Researcher: The target is a DUF5615 domain-containing protein from Methylobacterium: MKLVVDMNLSIAWIDALERRGFTAAHWSTIGPQDATDEAIMEWARANGAIVLTRDLDFGAALTRNALIAPSVIQLRCGRVELERHLALVTRVLSEHGGPLEIGAIITIEDERVRVRILDPNPIS

The starting binder is a nanobody: QLQLVESGGGLVQAGGSLRLSCTASGSTILMGWFRQGPGKEREFVAYIYVSDGWTYYADSVKGRFTISRDNAKNTLYLQMNSLKSEDTAVYYCAAYPRGPETELVWGKGTRVTVSS

Backbone model:
Amino acid sequence: MKLVVDMNLSIAWIDALERRGFTAAHWSTIGPQDATDEAIMEWARANGAIVLTRDLDFGAALTRNALIAPSVIQLRCGRVELERHLALVTRVLSEHGGPLEIGAIITIEDERVRVRILDPNPIS
Amino acid sequence: QLQLVESGGGLVQAGGSLRLSCTASGSTILMGWFRQGPGKEREFVAYIYVSDGWTYYADSVKGRFTISRDNAKNTLYLQMNSLKSEDTAVYYCAAYPRGPETELVWGKGTRVTVSS
């Protein structure tokens, strides 16, 4: 499982995620710091990476464009507390691997986890 | 609200087999099994995607466990073969209800004990 961490989370997340056994890279080591959400998502899609971000615009862009990748984890919190929020994110990676493999938007808010599965063949 | 009812747990000797069932009261998009061993955190076992039958397994159960679903009965199965004492746990059915936004819903669990 590979992650790309958005600019709105600190680079400290990389060492923290790697200590938990996840492969991760911070966007600042990949591309321009003023890159658009679309550019970050394009890179993530091409590289099979999950986007970790504080920005709800990633999920909105996936929905607007009917895209099924990349999977996105959106962390909604007032202040990021690294150890606490790392625990929430790693629990999501462990419990929601199925949705993350097939394409999903996962929103973490106050310990609540909401999932939107990006279904290429929806049953309507 | 979606309800999940598990059955089929019990005592089985190591090397044996057991089949768990879970009946869902409503429409789901993804169903799965988790387990919680004594003194351990709940861990992922397997998922099945309802629309096309895509499956995803934890490494610890690959080749030994098979997840499947009967669409007509809205029932999820876990066939557990070559059971080990490490498989002793409460097994939970889990599912994502169909809808534009969903949350993982849990059953109450069924206990599996593997004796040597």
């Amino acid at each position: 499982m590979k992650l790309v961490v958005d600019m709105n989370l600190s680079i400290a997340w990389i060492d923290a995620l790697e200590r938990r056994g996840f492969t991760a890279a911070h966007w600042s080591t990949i591309g321009p710091q003023d890159a658009t959400d679309e550019a970050i998502m394009e890179w993530a899609r091409a590289n099979g990476a999950i986007v970790l971000t504080r920005d709800l615009d990633f999920g909105a862009a996936l929905t607007r464009n009917a895209l099924i990748a990349p999977s996105v984890i959106q962390l909604r919190c007032g202040r990021v507390e690294l150890e606490r929020h790392l625990a929430l994110v790693t629990r999501v990676l462990s419990e929601h691997g199925g949705p993350l493999e097939i394409g999903a938007i996962i929103t973490i808010e106050d310990e609540r986890v909401r999932v939107r599965i990006l279904d290429p063949n929806p049953i309507s | 609200q979606l309800q999940l009812v598990e059955s089929g747990g019990g005592l089985v000797q190591a090397g044996g087999s057991l089949r768990l069932s879970c009946t869902a009261s409503g429409s789901t998009i993804l169903m799965g099994w988790f387990r919680q061993g004594p003194g351990k955190e709940r861990e992922f076992v397997a998922y099945i995607y309802v629309s096309d039958g895509w499956t995803y397994y934890a490494d610890s159960v690959k080749g030994r466990f098979t997840i499947s679903r009967d669409n007509a009965k809205n029932t999820l199965y876990l066939q557990m073969n070559s059971l080990k004492s490490e498989d002793t746990a409460v097994y939970y059915c889990a599912a994502y209800p169909r809808g534009p936004e969903t949350e993982l819903v849990w059953g109450k669990g069924t206990r599996v004990t593997v004796s040597s």

Where do they meet?

Modeller: The site spans a helical stretch of the target from Ser94 to Ile102, a strand from Arg112 to Ile117, and a loop carrying Asp119, Asn121 and Ile123. All structures and binding outcomes here are computed, not measured in the lab. Numbering is sequential along each chain, with no antibody scheme.

Researcher: Where does L30R, in the binder's CDR1 loop, land relative to the start?

Modeller: Far below it in predicted binding. Leu30 rests against the target's Gly98, Pro99 and Ile117, whereas the arginine variant has no reliable placement. That nonpolar patch probably cannot accommodate a long, charged side chain.

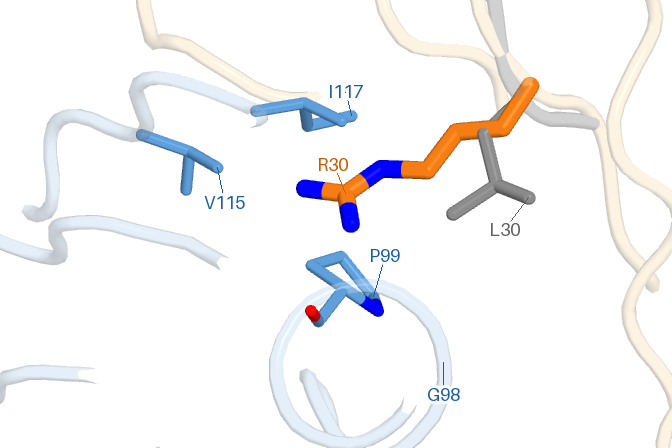
L30R laid onto the earlier pose, with the old side chain gray, the new one orange, and target Gly98, Pro99, Val115 and Ile117 blue. In every panel, a dashed line is a polar contact in that particular model; the description keeps to bonds found in a majority of the models.

Researcher: Does S51N/R98Y, in CDR2 and CDR3, compromise binding?

Modeller: No, it is a predicted improvement, and both changes carry forward. Ser51 has no stable contact, while Asn51 grazes target Asn121. Arg98 lies against target Ile123, while Tyr98 finds no lasting partner, and binder Leu30 loses target Gly98. These contacts don't explain the gain.

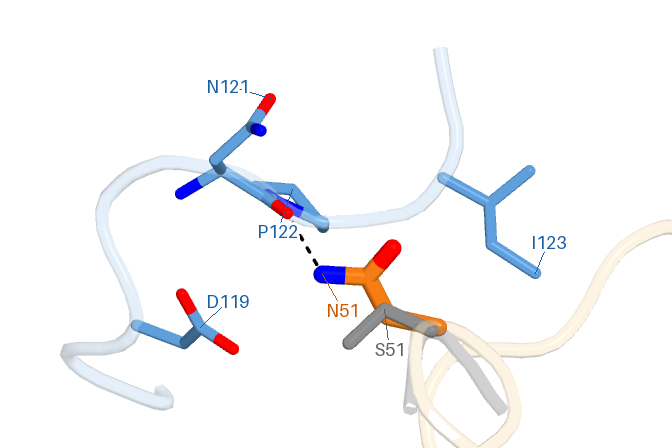
S51N beside target Asp119, Asn121, Pro122 and Ile123.

Researcher: Does Y98G strengthen the binder's hold?

Modeller: No, predicted binding gets far weaker. Neither residue touches the target consistently, so contacts offer no explanation. Glycine may make CDR3 too flexible.

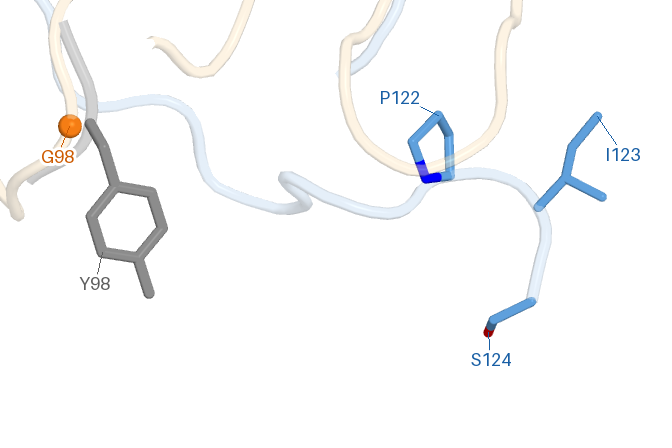
Y98G with target Pro122, Ile123 and Ser124.

Researcher: True or false: P100Y/E101L, in CDR3, would favor binding.

Modeller: False; it is predicted to disfavor it. Pro100's backbone hydrogen bond to target Arg116 goes, and Tyr100 makes no stable contact. Leu101 reaches target Ile105, Arg114, Val115 and Arg116, but gives up Glu101's salt bridge to Arg114. Binder Thr102, Glu103 and Leu104 also lose packing. Nonpolar bulk seems a poor trade for polar pairing along this strand.

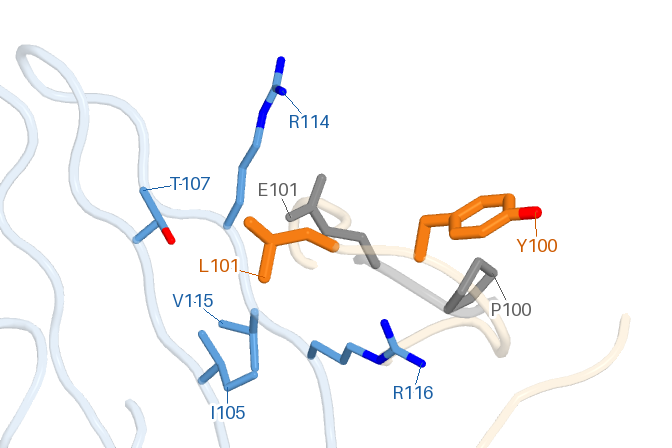
P100Y/E101L with target Ile105, Arg114, Val115 and Arg116.

Researcher: Where does Y98R/T102N land relative to the best design so far?

Modeller: Far below it, as modelled. Arg98 gains a salt bridge to target Asp119, but Asn102 touches target Ile117 in place of Thr102's packing and backbone hydrogen bond with Val115. The binder shifts, losing contacts with target Glu95 and His96. Disrupted pairing with the strand is a plausible cause, though this trial doesn't separate the changes.

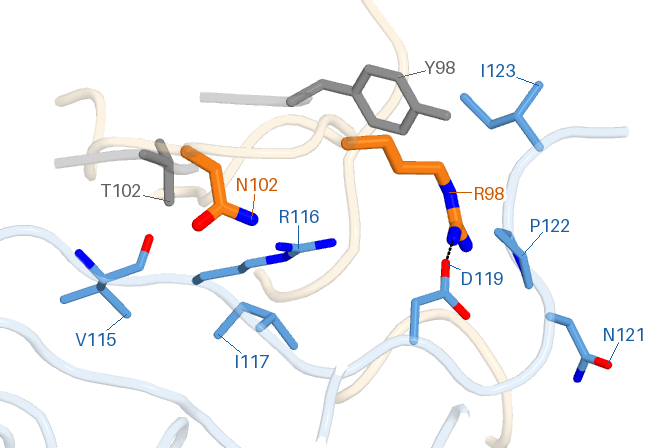
Y98R/T102N with target Val115, Ile117, Asp119 and Ile123.

Researcher: Does Y47R/Y96R compromise binding?

Modeller: Yes, severely, in the prediction. Binder Tyr47, at the edge of CDR2, hydrogen-bonds to the target's Glu95 backbone and covers Gly98 and Pro99. Tyr96, in CDR3, hydrogen-bonds to target His96 and also lies against Pro99, Val115 and Ile117. With the arginines, no convincing complex forms, probably because charges replace rings on a largely nonpolar surface.

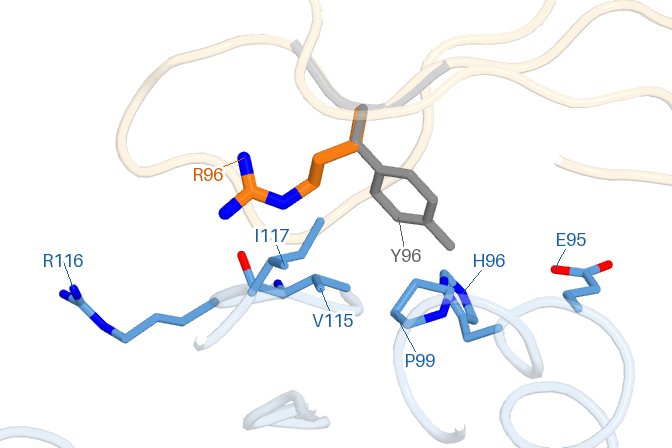
Y96R laid onto the earlier pose, near target His96, Pro99, Val115 and Ile117.

Researcher: Does Y96H/P100Q strengthen the hold?

Modeller: No, the expected hold is far weaker. The variant cannot be placed with confidence, leaving no dependable counterpart to Tyr96's contacts or Pro100's bond to target Arg116. The smaller, more polar histidine may fit poorly, or losing proline may loosen the loop.

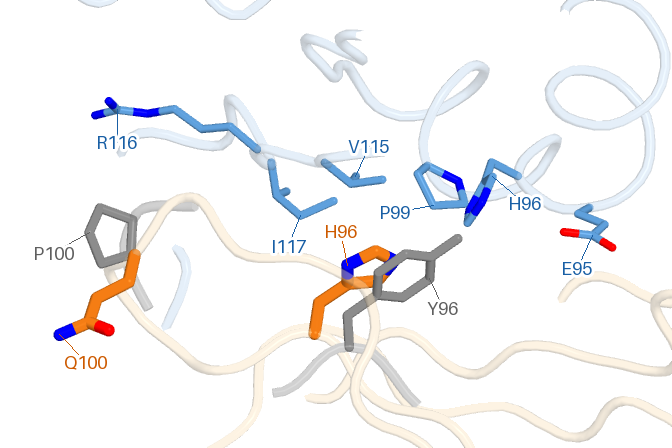
Y96H/P100Q with target His96, Pro99, Val115 and Arg116.

Researcher: True or false: I29R/N51S would favor binding.

Modeller: False; computed binding is weaker. In CDR1, Arg29 keeps Ile29's contact with target Ile117 and adds a hydrogen bond to the Asp119 backbone. Ser51, like Asn51, only brushes the target's loop, and binder Thr102 loses its packing against target Val115. An added hydrogen bond need not mean a better design.

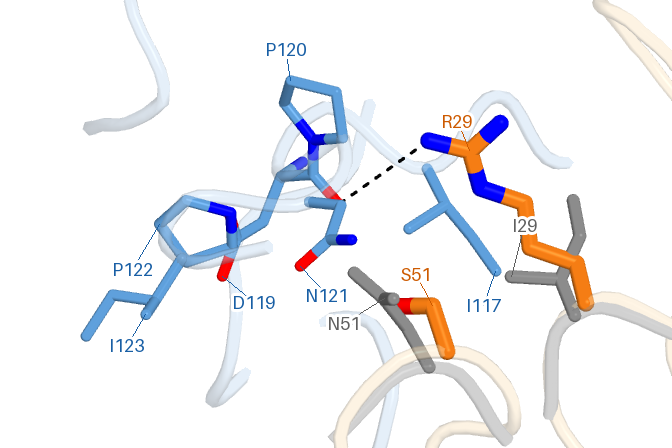
I29R/N51S with target Ile117, Asp119, Pro120 and Asn121.

Researcher: Where does Y96F land?

Modeller: Above the best design so far in predicted binding, so it carries forward. Phe96 keeps the ring against target His96, Pro99 and Val115, giving up the hydrogen bond to His96 and the contact with Ile117. Binder Leu30 regains target Gly98. Burying the hydroxyl may cost more than its bond repays.

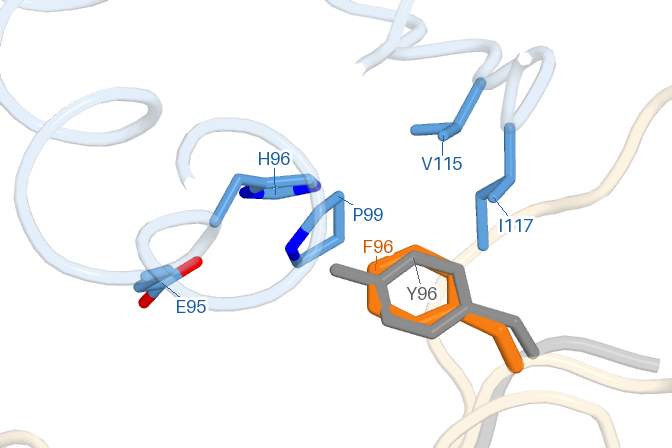
Y96F among target His96, Pro99, Val115 and Ile117.

Researcher: Does T102V compromise binding?

Modeller: Yes, the predicted loss is large. Val102 keeps the backbone hydrogen bond to target Val115, but loses threonine's packing there, and the binder shifts. The two side chains are similar in shape, which suggests that threonine's hydroxyl helps position CDR3.

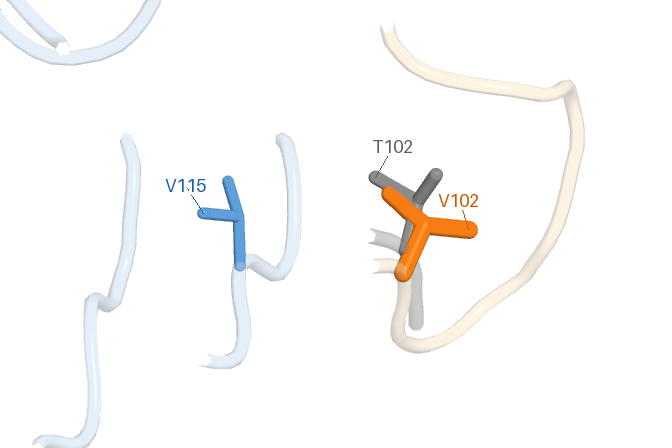
T102V beside target Val115.

Researcher: Does N51S/W54T, in CDR2, strengthen the hold?

Modeller: No, modelled binding gets far weaker. In the best design so far, Asn51 hydrogen-bonds to target Asn121, and Trp54 covers target Glu101 and Ile102. The variant has no trustworthy bound arrangement. Threonine is probably too small to replace that ring, though serine may contribute too.

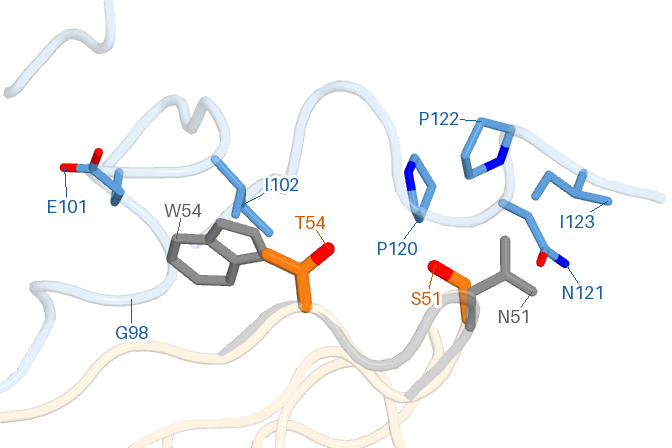
N51S/W54T laid onto the earlier pose, with target Glu101, Ile102 and Asn121.

Researcher: True or false: I29L/W54Y would favor binding.

Modeller: False; it is predicted to disfavor it strongly. Ile29 sits against target Ile117 and Trp54 against the helix, but the variant's position is uncertain. Both changes preserve chemical class, so exact shape seems to matter at one position or both.

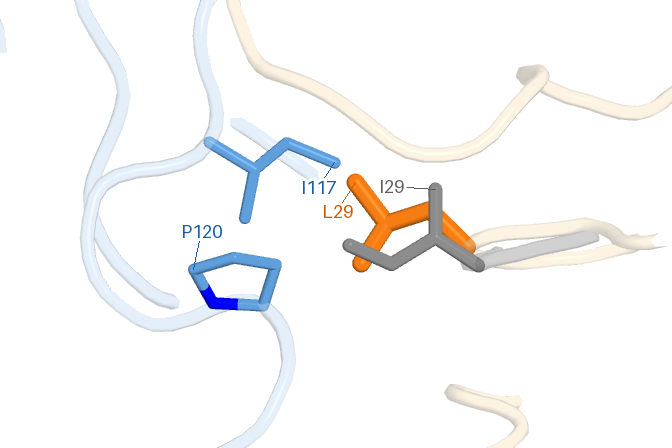
I29L laid onto the earlier pose, beside target Ile117 and Pro120.

Researcher: Where does L30M/Y98R land?

Modeller: Above the best design so far, by prediction, and both changes are kept. Met30 retains leucine's contacts with target Gly98 and Pro99 and also reaches Ile117. Arg98 meets target Ile123, where Tyr98 has no stable partner. Binder Tyr49 gains target Ile117, and Trp54 gains target Gly98. Flexible methionine may fill the nonpolar patch better, but the credit cannot be divided.

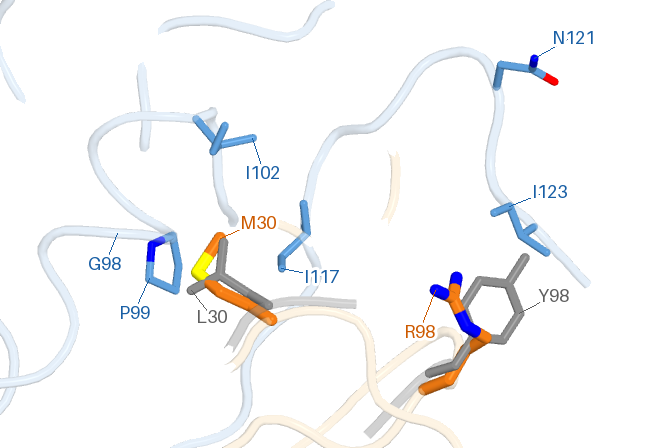
L30M/Y98R with target Gly98, Pro99, Ile117 and Ile123.

Researcher: Does Y49R, in CDR2, compromise binding?

Modeller: No, predicted binding roughly matches the best design so far, which keeps Tyr49. Tyrosine touches target Ile102 and Ile117 and hydrogen-bonds to Asp119; arginine touches Ile102 and Pro122. Binder Asn51 also loses its bond to Asp119. New contacts from binder Ile29 and Asp52 to target Pro120 and Pro122 may compensate.

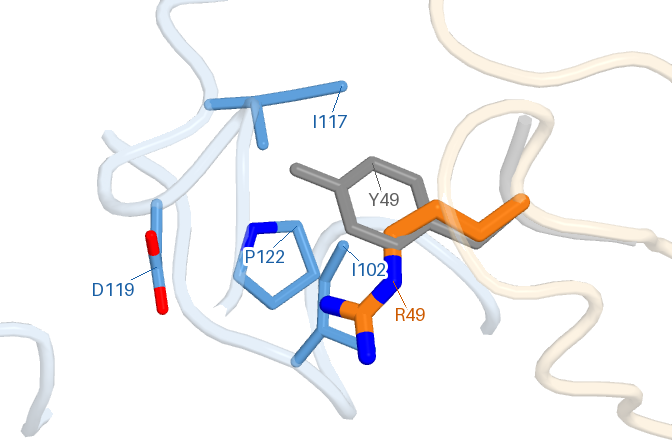
Y49R with target Ile102, Ile117, Asp119 and Pro122.

Researcher: Does N51F/E101I strengthen the hold?

Modeller: No, it is expected to get far weaker. Asn51 hydrogen-bonds to target Asp119 and touches Ile123, whereas Phe51 only skims Asp119. Ile101 loses the salt bridge to target Arg114 and finds no replacement. Binder Arg42 also ends up near target Arg91, a like charge. The lost polar pairings probably matter.

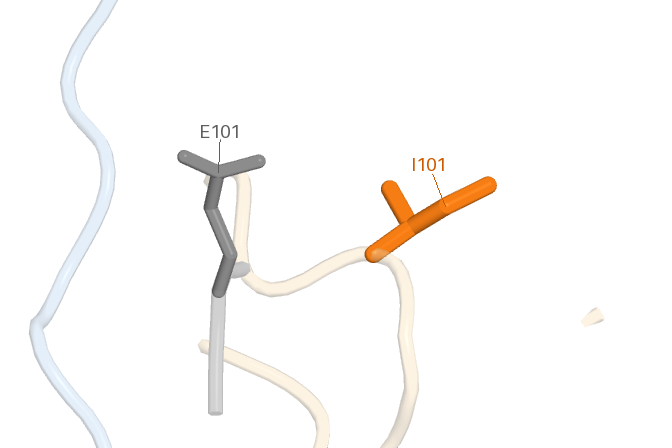
E101I, with the old binder laid onto the new pose and no target residue close enough to draw.

Researcher: True or false: N51S/W54I would favor binding.

Modeller: False; computed binding falls a long way. The changes remove Asn51's amide from the target's loop and Trp54's ring from target Gly98, Glu101 and Ile102, and no reliable complex emerges. Isoleucine is nonpolar, but probably lacks the breadth to cover that helix; serine's share is unresolved.

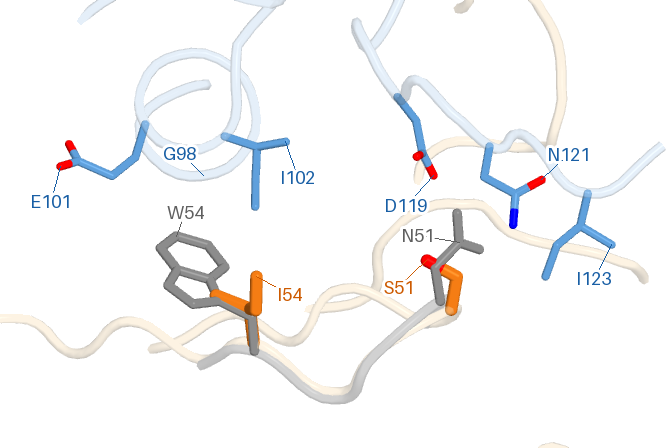
N51S/W54I laid onto the earlier pose, with target Gly98, Glu101, Ile102 and Asp119.

Researcher: Where does Y47F/W54Y land?

Modeller: Far below the best design so far in the prediction, with no settled placement. Phe47 lacks the hydroxyl available to bond with the target's Glu95 backbone, and Tyr54 offers the helix a smaller ring than tryptophan. Either could be responsible.

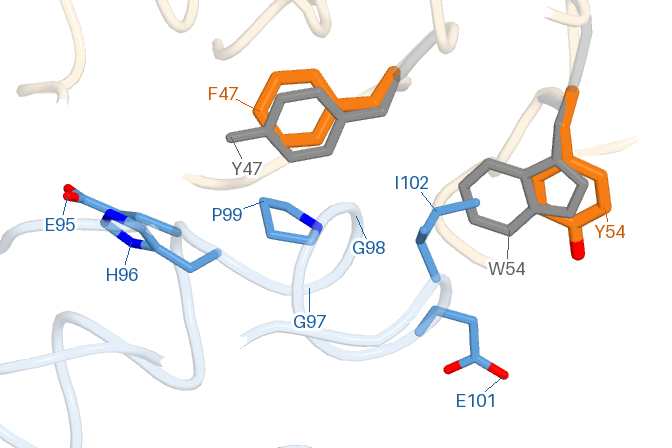
Y47F/W54Y laid onto the earlier pose, with target Glu95, Gly98, Pro99, Glu101 and Ile102.

Researcher: Does Y56F/E101S compromise binding?

Modeller: Yes, heavily, as modelled. Tyr56, at the far edge of CDR2, lies over target Gly97, Gly98 and Glu101, while Phe56 keeps only Gly98. Binder Ser101 loses the salt bridge to target Arg114. The binder shifts, and its Arg42 and Tyr47 lose their bonds to target Glu95. Either change may dislodge the wider interface.

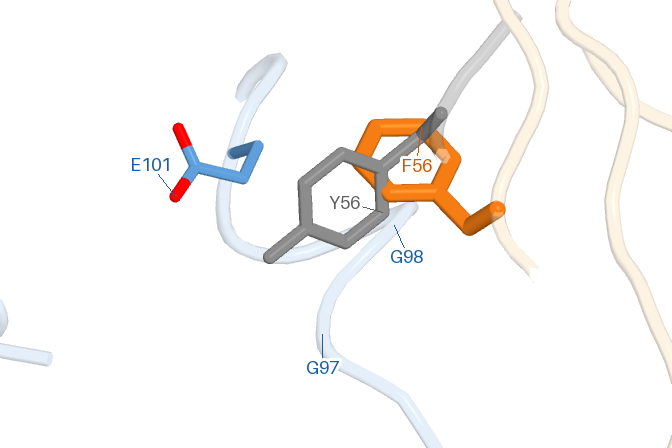
Y56F with target Gly97, Gly98 and Glu101.

Researcher: Which design ranks best overall?

Modeller: The one carrying L30M/S51N/Y96F, with position 98 back at its starting arginine. Its predicted binding is far better than the start's, and its interface is modelled with confidence: QLQLVESGGGLVQAGGSLRLSCTASGSTIMMGWFRQGPGKEREFVAYIYVNDGWTYYADSVKGRFTISRDNAKNTLYLQMNSLKSEDTAVYYCAAFPRGPETELVWGKGTRVTVSS

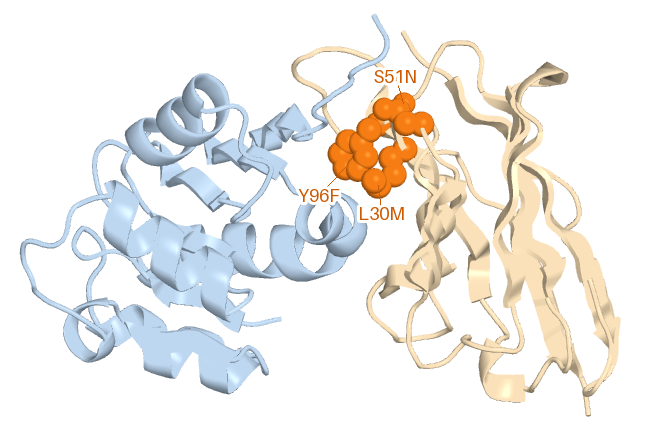
The whole final complex, with the target pale blue, the binder pale orange and the side chains changed by L30M/S51N/Y96F as orange spheres.

Researcher: What does this target want from a binder?

Modeller: The predictions favor a nonpolar center, with binder Met30, Phe96 and Ile29 covering target Pro99, Val115 and Ile117. Along the helix they favor broad aromatics: Tyr47, bonded to the target's Glu95 backbone, plus Trp54 and Tyr56. Along the strand they favor Thr102 paired with target Val115, and acidic binder Glu101 and Glu103 facing the target's arginines, though Glu103 is never varied. Asn51 offers a hydrogen bond to the target's loop, and binder position 49 accepts tyrosine or arginine.

On the binder, they disfavor arginine at 30, glycine at 98 and valine at 102. Every variant replacing Ile29, Tyr47, Trp54, Tyr56, Pro100 or Glu101 also ranks lower, though always alongside another change. Hydroxyls need judging site by site: the predictions favor removing the one at binder position 96 and keeping the one at 102.